# Designing a minibinder against a bacterial bis(5'-nucleosyl)-tetraphosphatase

The target is a bacterial asymmetrical bis(5'-nucleosyl)-tetraphosphatase. Its binding site spans several strands, the neighboring loops and part of a helix, and is rich in arginine and lysine.

Target sequence: MARTLSAGVVVVRRFKGSWWFLLLRAYRNWDFPKGRVEENETPMQAALREVAEETGIEDLRFPWGKVYSETAPYRRNKVARYYLGETRQERFELRVNPDLGRPEHHEGRWCTSSEAARLLPDRLQPVLSWAVAMIERGEVKNPDHSRSRS

The starting design is a helical, 93-residue minibinder: DEQEALYDEISPSDTLDEVADMKAFAAKQEEKHGSQPLGISLESLDDLESEVKRMIANGASGAQIERFIDQFLESNGLDPDEMGTIEDMEDLQ

Co-folded model of the target and the binder:
Amino acid sequence: MARTLSAGVVVVRRFKGSWWFLLLRAYRNWDFPKGRVEENETPMQAALREVAEETGIEDLRFPWGKVYSETAPYRRNKVARYYLGETRQERFELRVNPDLGRPEHHEGRWCTSSEAARLLPDRLQPVLSWAVAMIERGEVKNPDHSRSRS
Amino acid sequence: DEQEALYDEISPSDTLDEVADMKAFAAKQEEKHGSQPLGISLESLDDLESEVKRMIANGASGAQIERFIDQFLESNGLDPDEMGTIEDMEDLQ
């Protein structure tokens, strides 16, 4: 089994000419949707499952490819992998975690990159920077790409 | 005061959930392994919870409670920035 790997998605949404990032807060701590990769799934499968379970978002697309960024090891060799995915859903739902009888997260918020940088812990700043860079490179190289699917 | 308003966005009750979950995790690990992976005694966590409850009852802001919890964690050798969800706590095993 993979050693302490969690997988999630930097979930982004295009709205009124800006990119918005979905952040989730548990207690005082902000993160992107993520969870532990289970025995019978790939990291991508886990990431999609966790986004759906934690937020109800099920329409993710990956126009930048199945690219990812991983945190440096933390908490004795834990690594969190984040893919970059786009949704067209504005609404999300903090779903009940059956093991807890409540949502695992206390708040969800669509944030600009500036707001995300202010809220996220230091260990996630490189992941945010990477995601912003990927989005910007995609816009420069293929400005009409998101409109053309042929 | 925009900075004060921003710090007050965190509900004090959310901070009680954090302390309760730390206690539950610590109790489970002590029962299973005879040791504390967080390095904090159950007595100290009970004291933390009591003080947070007292702060809430006295009208402390979410920011004040967060700073108190951060100071508690730091004094016990933990980095508040690496604290996360319950899933992150469970990976201390």
């Amino acid at each position: 089994m993979a050693r302490t790997l969690s997988a999630g998605v930097v979930v982004v949404r295009r709205f009124k000419g800006s990119w918005w990032f979905l952040l989730l807060r548990a207690y005082r701590n902000w993160d992107f949707p993520k969870g532990r990769v289970e025995e019978n799934e790939t990291p991508m499968q886990a990431a999609l499952r966790e986004v759906a379970e934690e937020t109800g978002i099920e329409d993710l697309r990956f126009p930048w490819g199945k690219v990812y960024s991983e945190t440096a090891p933390y908490r004795r060799n834990k690594v969190a992998r984040y893919y970059l995915g786009e949704t067209r859903q504005e609404r999300f739902e903090l779903r009940v975690n059956p093991d807890l009888g409540r949502p695992e997260h206390h708040e969800g918020r669509w944030c600009t990159s500036s707001e995300a940088a202010r809220l996220l812990p230091d260990r996630l700043q490189p992941v945010l920077s990477w995601a912003v860079a990927m989005i910007e490179r995609g816009e420069v190289k293929n400005p009409d790409h998101s409109r053309s699917r042929s | 005061d925009e900075q004060e308003a921003l710090y007050d966005e965190i509900s004090p009750s959310d901070t009680l959930d954090e302390v309760a979950d730390m206690k539950a995790f610590a109790a489970k690990q002590e029962e299973k392994h005879g040791s504390q992976p967080l390095g904090i005694s159950l007595e100290s966590l009970d004291d933390l919870e009591s003080e947070v409850k007292r702060m809430i009852a006295n009208g402390a802001s979410g920011a004040q409670i967060e700073r108190f919890i951060d100071q508690f964690l730091e004094s016990n050798g933990l980095d508040p920035d690496e604290m996360g969800t319950i899933e992150d706590m469970e990976d201390l095993q």

All structures and binding effects here are computed, with no experimental test behind them. Each mutant is made from, and compared with, the best design so far, called the incumbent.

## Helix 2 and the target's Y27–R28 loop

The first mutant carries T15L in binder helix 2, where threonine only grazes target R28. Predicted binding is stronger, and T15L is kept. Leucine rests against R28, probably because its larger nonpolar side chain reaches the arginine's hydrocarbon stem. Elsewhere, the backbone of binder P80 gains a hydrogen bond to target N29, while binder D17 loses touch with target Y27 and H106.

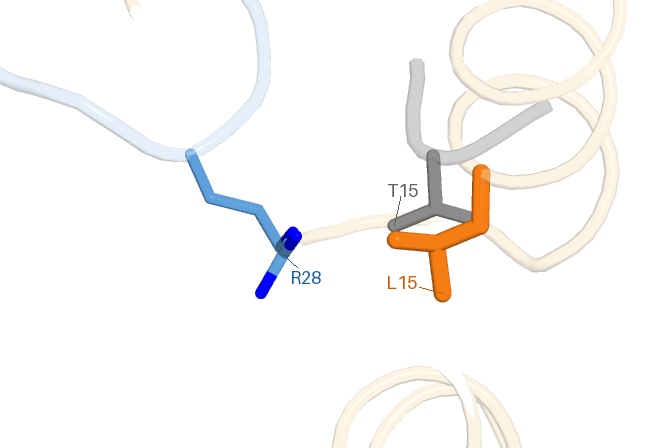
T15L beside target R28, with the old side chain in gray, the new one in orange and the target's residues in blue. These views use one predicted model apiece and draw its polar contacts as dashes; the text goes by what most predictions agree on, which may be fewer bonds.

Next, E18F in helix 2 comes with E74R in helix 4. Binder E18 lies against target Y27 and forms a salt bridge with R28, while binder E74 has no steady partner. The pair is predicted to boost binding greatly, and both replacements join the incumbent.

The binder settles differently, with F18 against target Y27 and H106, and binder R74 near the like charge of target R28. An aromatic ring among other rings seems the likelier source of the gain, but this mutant cannot separate the two replacements.

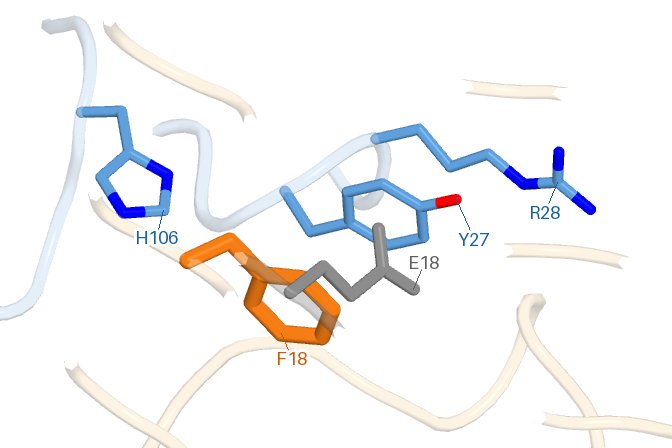
E18F with target Y27, R28 and H106.

## Helices 4 and 5, their connecting loop and helix 1

D81S and I86L are made together. The binder's loop residue D81 forms a salt bridge with target R28, and its I86 touches target L100 and E104, with a backbone hydrogen bond to the latter. By the model, this mutant is far less likely to bind, so the incumbent stays. S81 merely brushes target N29, while L86 keeps the L100 contact and the backbone bond. The lost salt bridge and reduced packing are both possible causes.

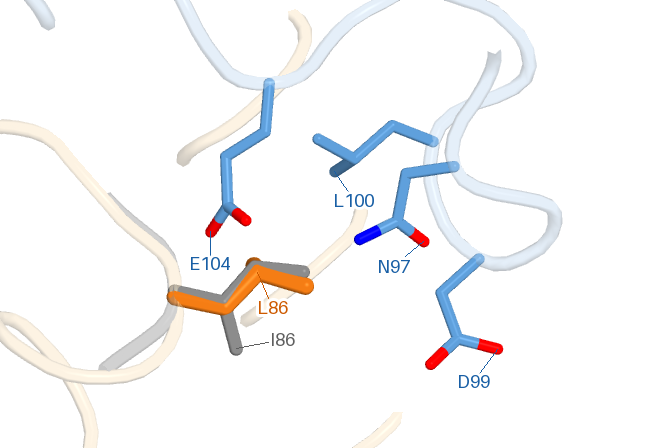
I86L with target N97, D99, L100 and E104.

E66L replaces a helix 4 glutamate that touches target Y27 and pairs with the charge of R28. Predicted binding is stronger, making this the new incumbent. L66 lies against both target residues, and the backbones of binder L66 and D70 now hydrogen-bond to Y27. A close nonpolar fit to this loop appears to be worth more than the salt bridge.

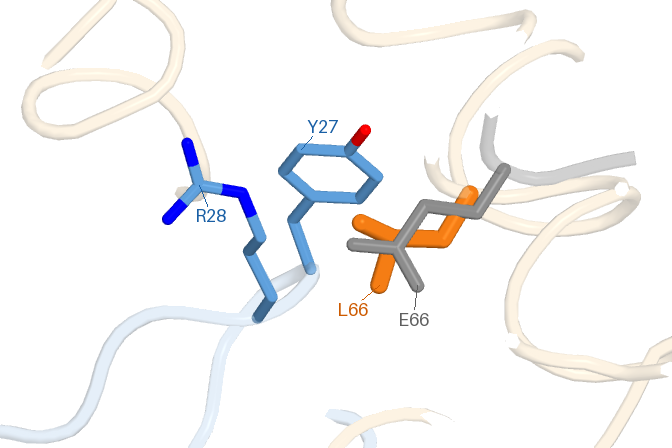
E66L beside target Y27 and R28.

In helix 1, L6P replaces a leucine that leans on target L119. Predicted binding is essentially unchanged, and leucine stays. Proline makes only glancing contact with target R118, suggesting that the L119 contact contributes little.

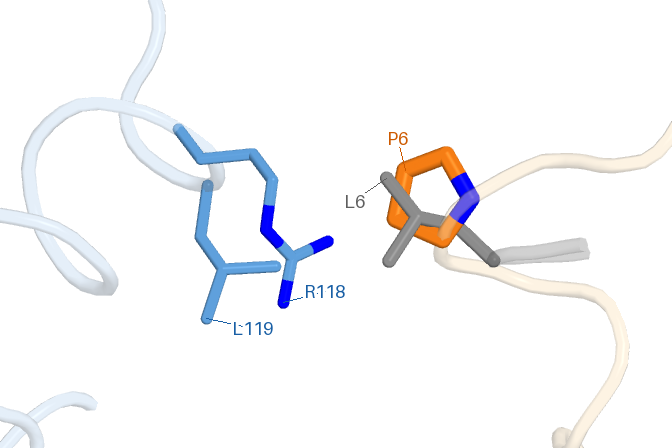
L6P with target R118 and L119.

Next door, Y7D removes a tyrosine that rests on target R28. The model finds this mutant about as likely to bind, and it is not adopted. Aspartate has no steady partner, and binder L66 loses its packing against target Y27. The contacts do not explain why these losses are tolerated.

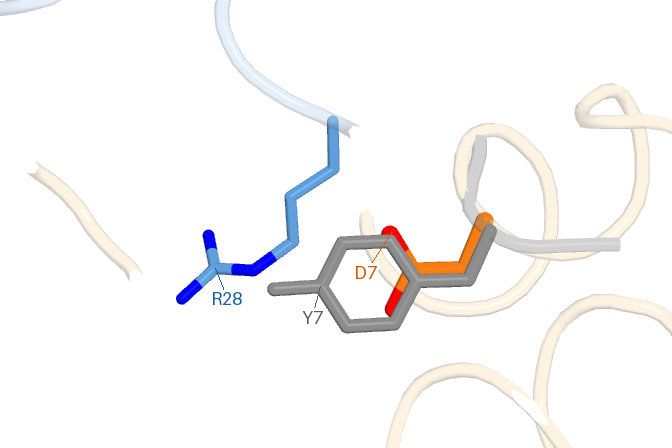
Y7D near target R28.

M83D and T85L both alter the loop before helix 5. The backbone of binder M83 hydrogen-bonds to target N29, and binder T85 touches target E104 and H105. Together they are predicted to diminish binding sharply, and neither is kept.

D83 now forms a salt bridge with target R123, and L85 only skims target R75. The change of partners suggests that the loop is displaced from its seat, though either replacement, or both, could be responsible.

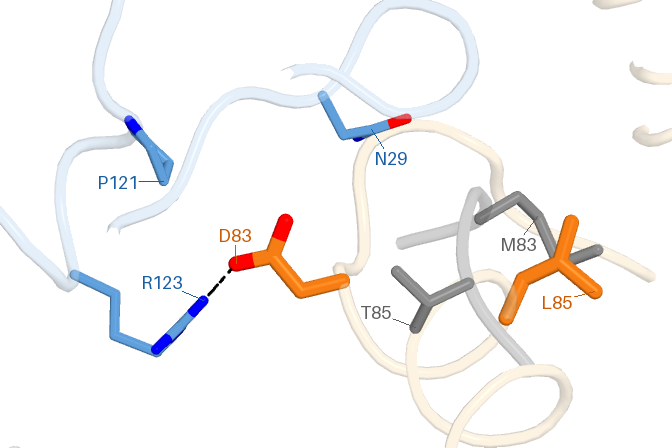
M83D and T85L with target N29, P121 and R123, the old binder overlaid on the new pose.

D81S now appears alone, again removing the aspartate paired with target R28. Predicted binding holds about level, and the incumbent stands. Serine scarcely reaches target R28 and N29, so this salt bridge seems dispensable when the rest is intact.

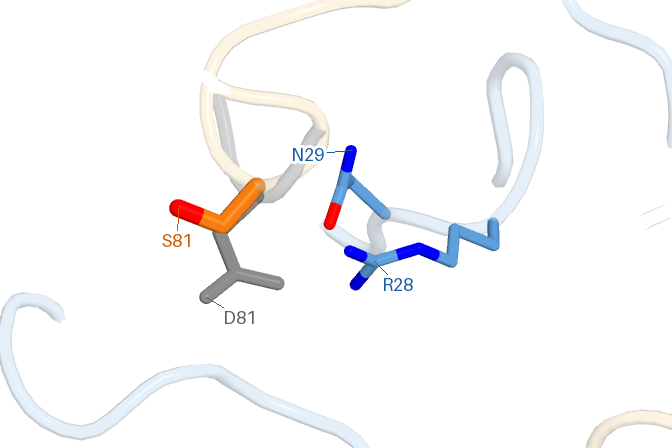
D81S beside target R28 and N29.

I86L is also made alone, at the isoleucine that touches target L100 and bonds through its backbone to E104. The prediction hardly moves, so I86 remains. Leucine keeps the L100 contact but loses the hydrogen bond. D81S and I86L are thus tolerated separately yet costly together, an effect the contacts do not readily explain.

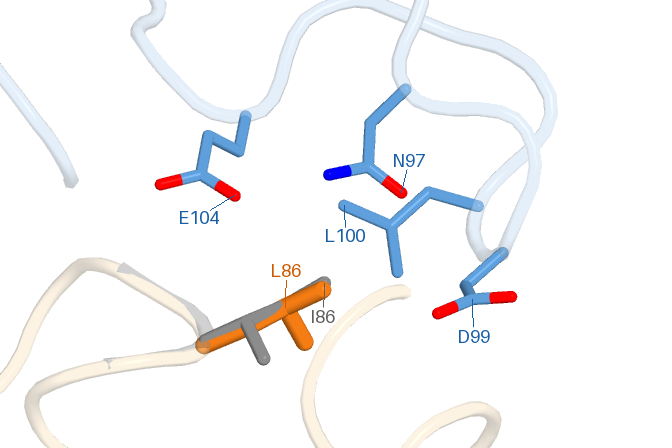
I86L among target N97, D99, L100 and E104.

L66D puts an acid in place of the leucine that lies against target Y27 and R28 and makes a backbone hydrogen bond to Y27. Predicted binding is much weaker, and L66 is retained. Aspartate forms a salt bridge with R28, but gives up Y27 as the binder shifts position. Leucine outranks both acids here, which suggests that a snug fit against Y27 matters more than complementing the arginine's charge.

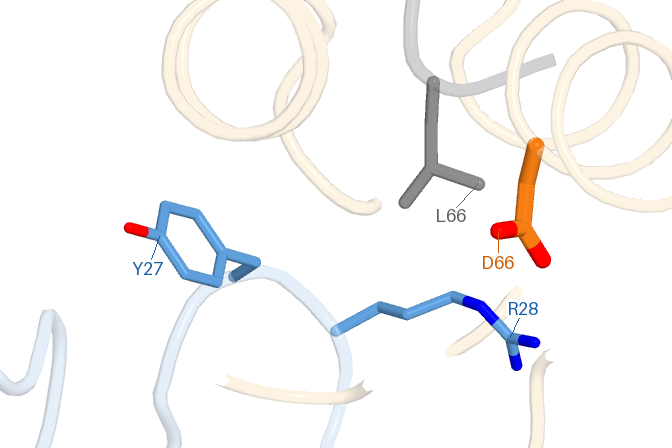
L66D with target Y27 and R28.

## Around target R25, Y27 and H106, and the flanking contacts

I10E changes a binder loop residue that nestles against target R25 and R28. This mutant is less likely to bind, by the model, and is set aside. Glutamate still touches R25 and adds a salt bridge to it, but no longer contacts R28. The new charge pair probably fails to repay the lost packing and the cost of stripping water from a carboxylate.

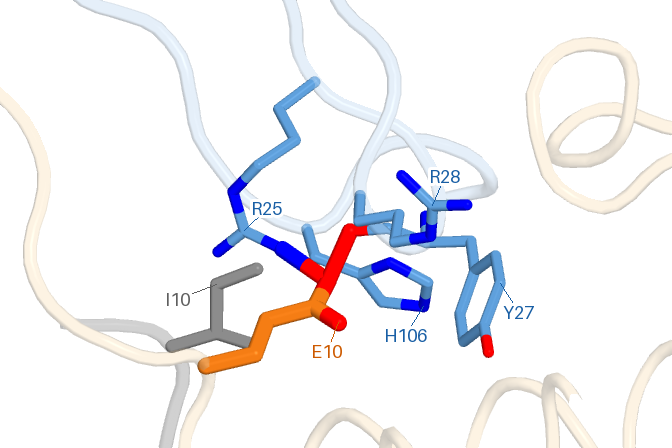
I10E with target R25, Y27, R28 and H106.

L6I swaps the leucine touching target L119 for its isomer. No real change in binding is predicted, and the incumbent keeps L6. Isoleucine preserves the contact; taken with the proline result, this points to a permissive position.

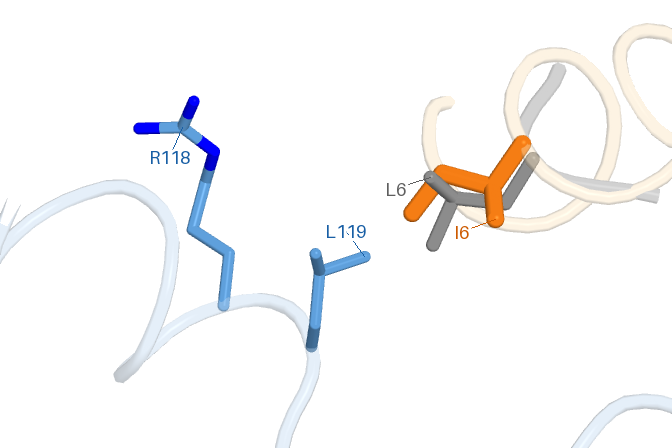
L6I near target R118 and L119.

L15R replaces a leucine that, in the incumbent, sits against target Y27. It is predicted to diminish binding, so L15 stays. Arginine loses that contact and ends up near target R25, plausibly adding repulsion to the loss of nonpolar packing.

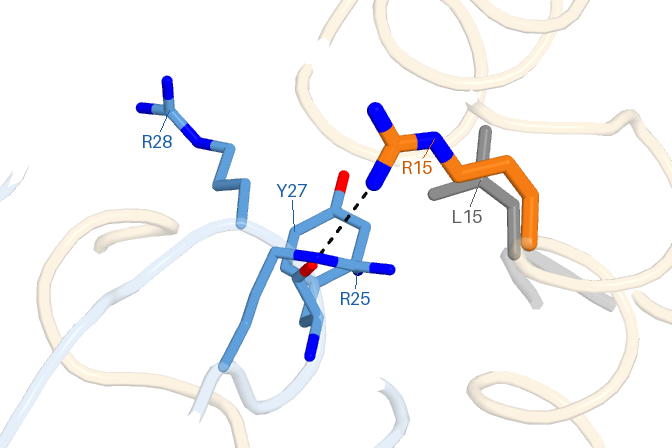
L15R with target R25, Y27 and R28.

D81Q puts a neutral amide in place of the aspartate that pairs with target R28. Predicted binding is about the same, and the replacement is not carried forward. Like serine, glutamine only brushes target R28 and N29, further evidence that this charge is optional.

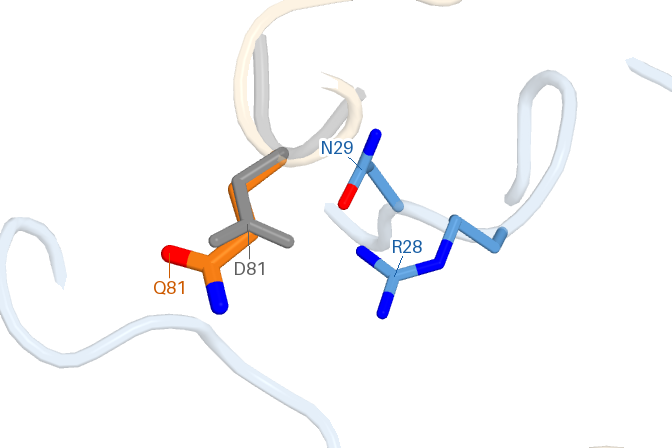
D81Q beside target R28 and N29.

Y7Q revisits the binder tyrosine lying on target R28. By the model, binding is about as likely as before, leaving the incumbent in place. Glutamine, like aspartate, finds no lasting contact, so the ring appears to add little.

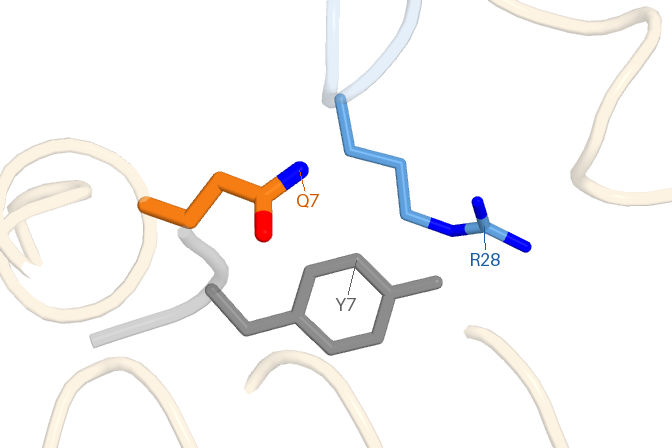
Y7Q near target R28.

F18L removes the binder ring that touches target Y27 and H106. Predicted binding is weaker, and phenylalanine is retained. Leucine reaches Y27 but not H106, and binder E90 loses its salt bridge with target R36. Nonpolar character alone seems insufficient: the ring's size and flat shape probably help it span the patch.

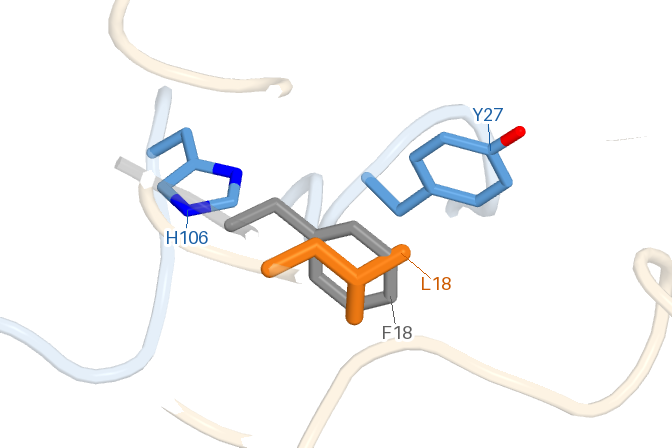
F18L with target Y27 and H106.

## The target's R75 and R102 loops

E82D shortens a binder glutamate that engages target R75 through packing, a salt bridge and a backbone hydrogen bond. The predicted effect is negligible, and E82 stays. Aspartate loses the backbone bond but preserves the packing and charge pairing, which apparently suffice.

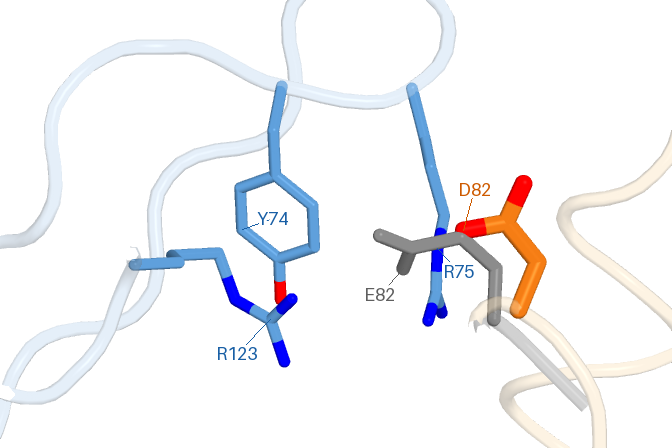
E82D with target Y74, R75 and R123.

D17E and A20Q come together in helix 2. Binder D17 lies against target R102 in a salt bridge, while A20 hardly reaches that arginine. Predicted binding stays much as it was, and neither replacement is kept. E17 retains contact without the salt bridge, and Q20 hydrogen-bonds to R102. These changes may offset each other, or both may matter little.

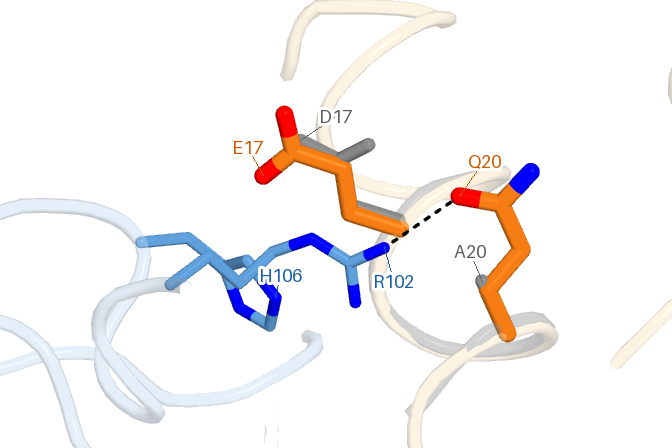
D17E and A20Q with target R102 and H106.

## The whole interface

The best design carries T15L, E18F, E66L and E74R. Its interface is modeled with confidence, and its predicted binding is far stronger than that of the starting design.

Final sequence: DEQEALYDEISPSDLLDFVADMKAFAAKQEEKHGSQPLGISLESLDDLESEVKRMIANGASGAQILRFIDQFLRSNGLDPDEMGTIEDMEDLQ

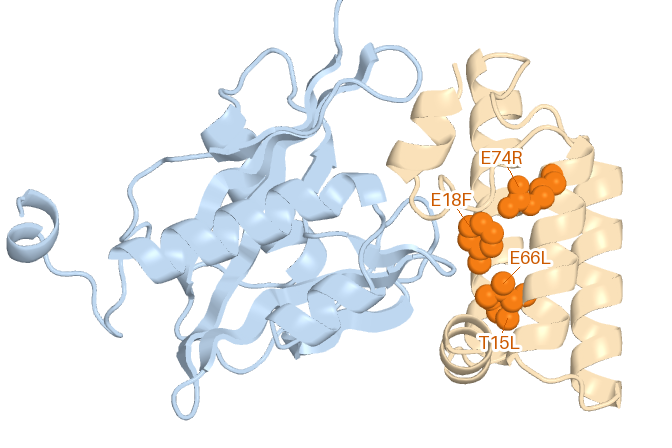
The final complex, with the target in pale blue, the binder in pale orange and side chains that differ from the start as orange spheres.

The predictions favor a nonpolar cluster around target R25, Y27, R28 and H106: isoleucine at binder position 10, leucines at 15 and 66, and phenylalanine at 18. Binder acids complement the surrounding charges, with D14 at target R25, D17 and D21 at R102, and E82 at R75. Helix 5 likewise presents E87, E90 and D91 to the target's K34, R36 and K78 patch, although no mutant tests those acids.

Binder positions 6, 7, 81, 82 and 86 tolerate the single replacements tried, and the contribution of binder R74 is unresolved. The predictions argue against acids at 10 or 66, even when they gain a salt bridge, and against arginine at 15 or leucine in place of F18. They also favor keeping the loop into helix 5 seated against target N29, E104 and H105, and avoiding the combinations M83D with T85L and D81S with I86L.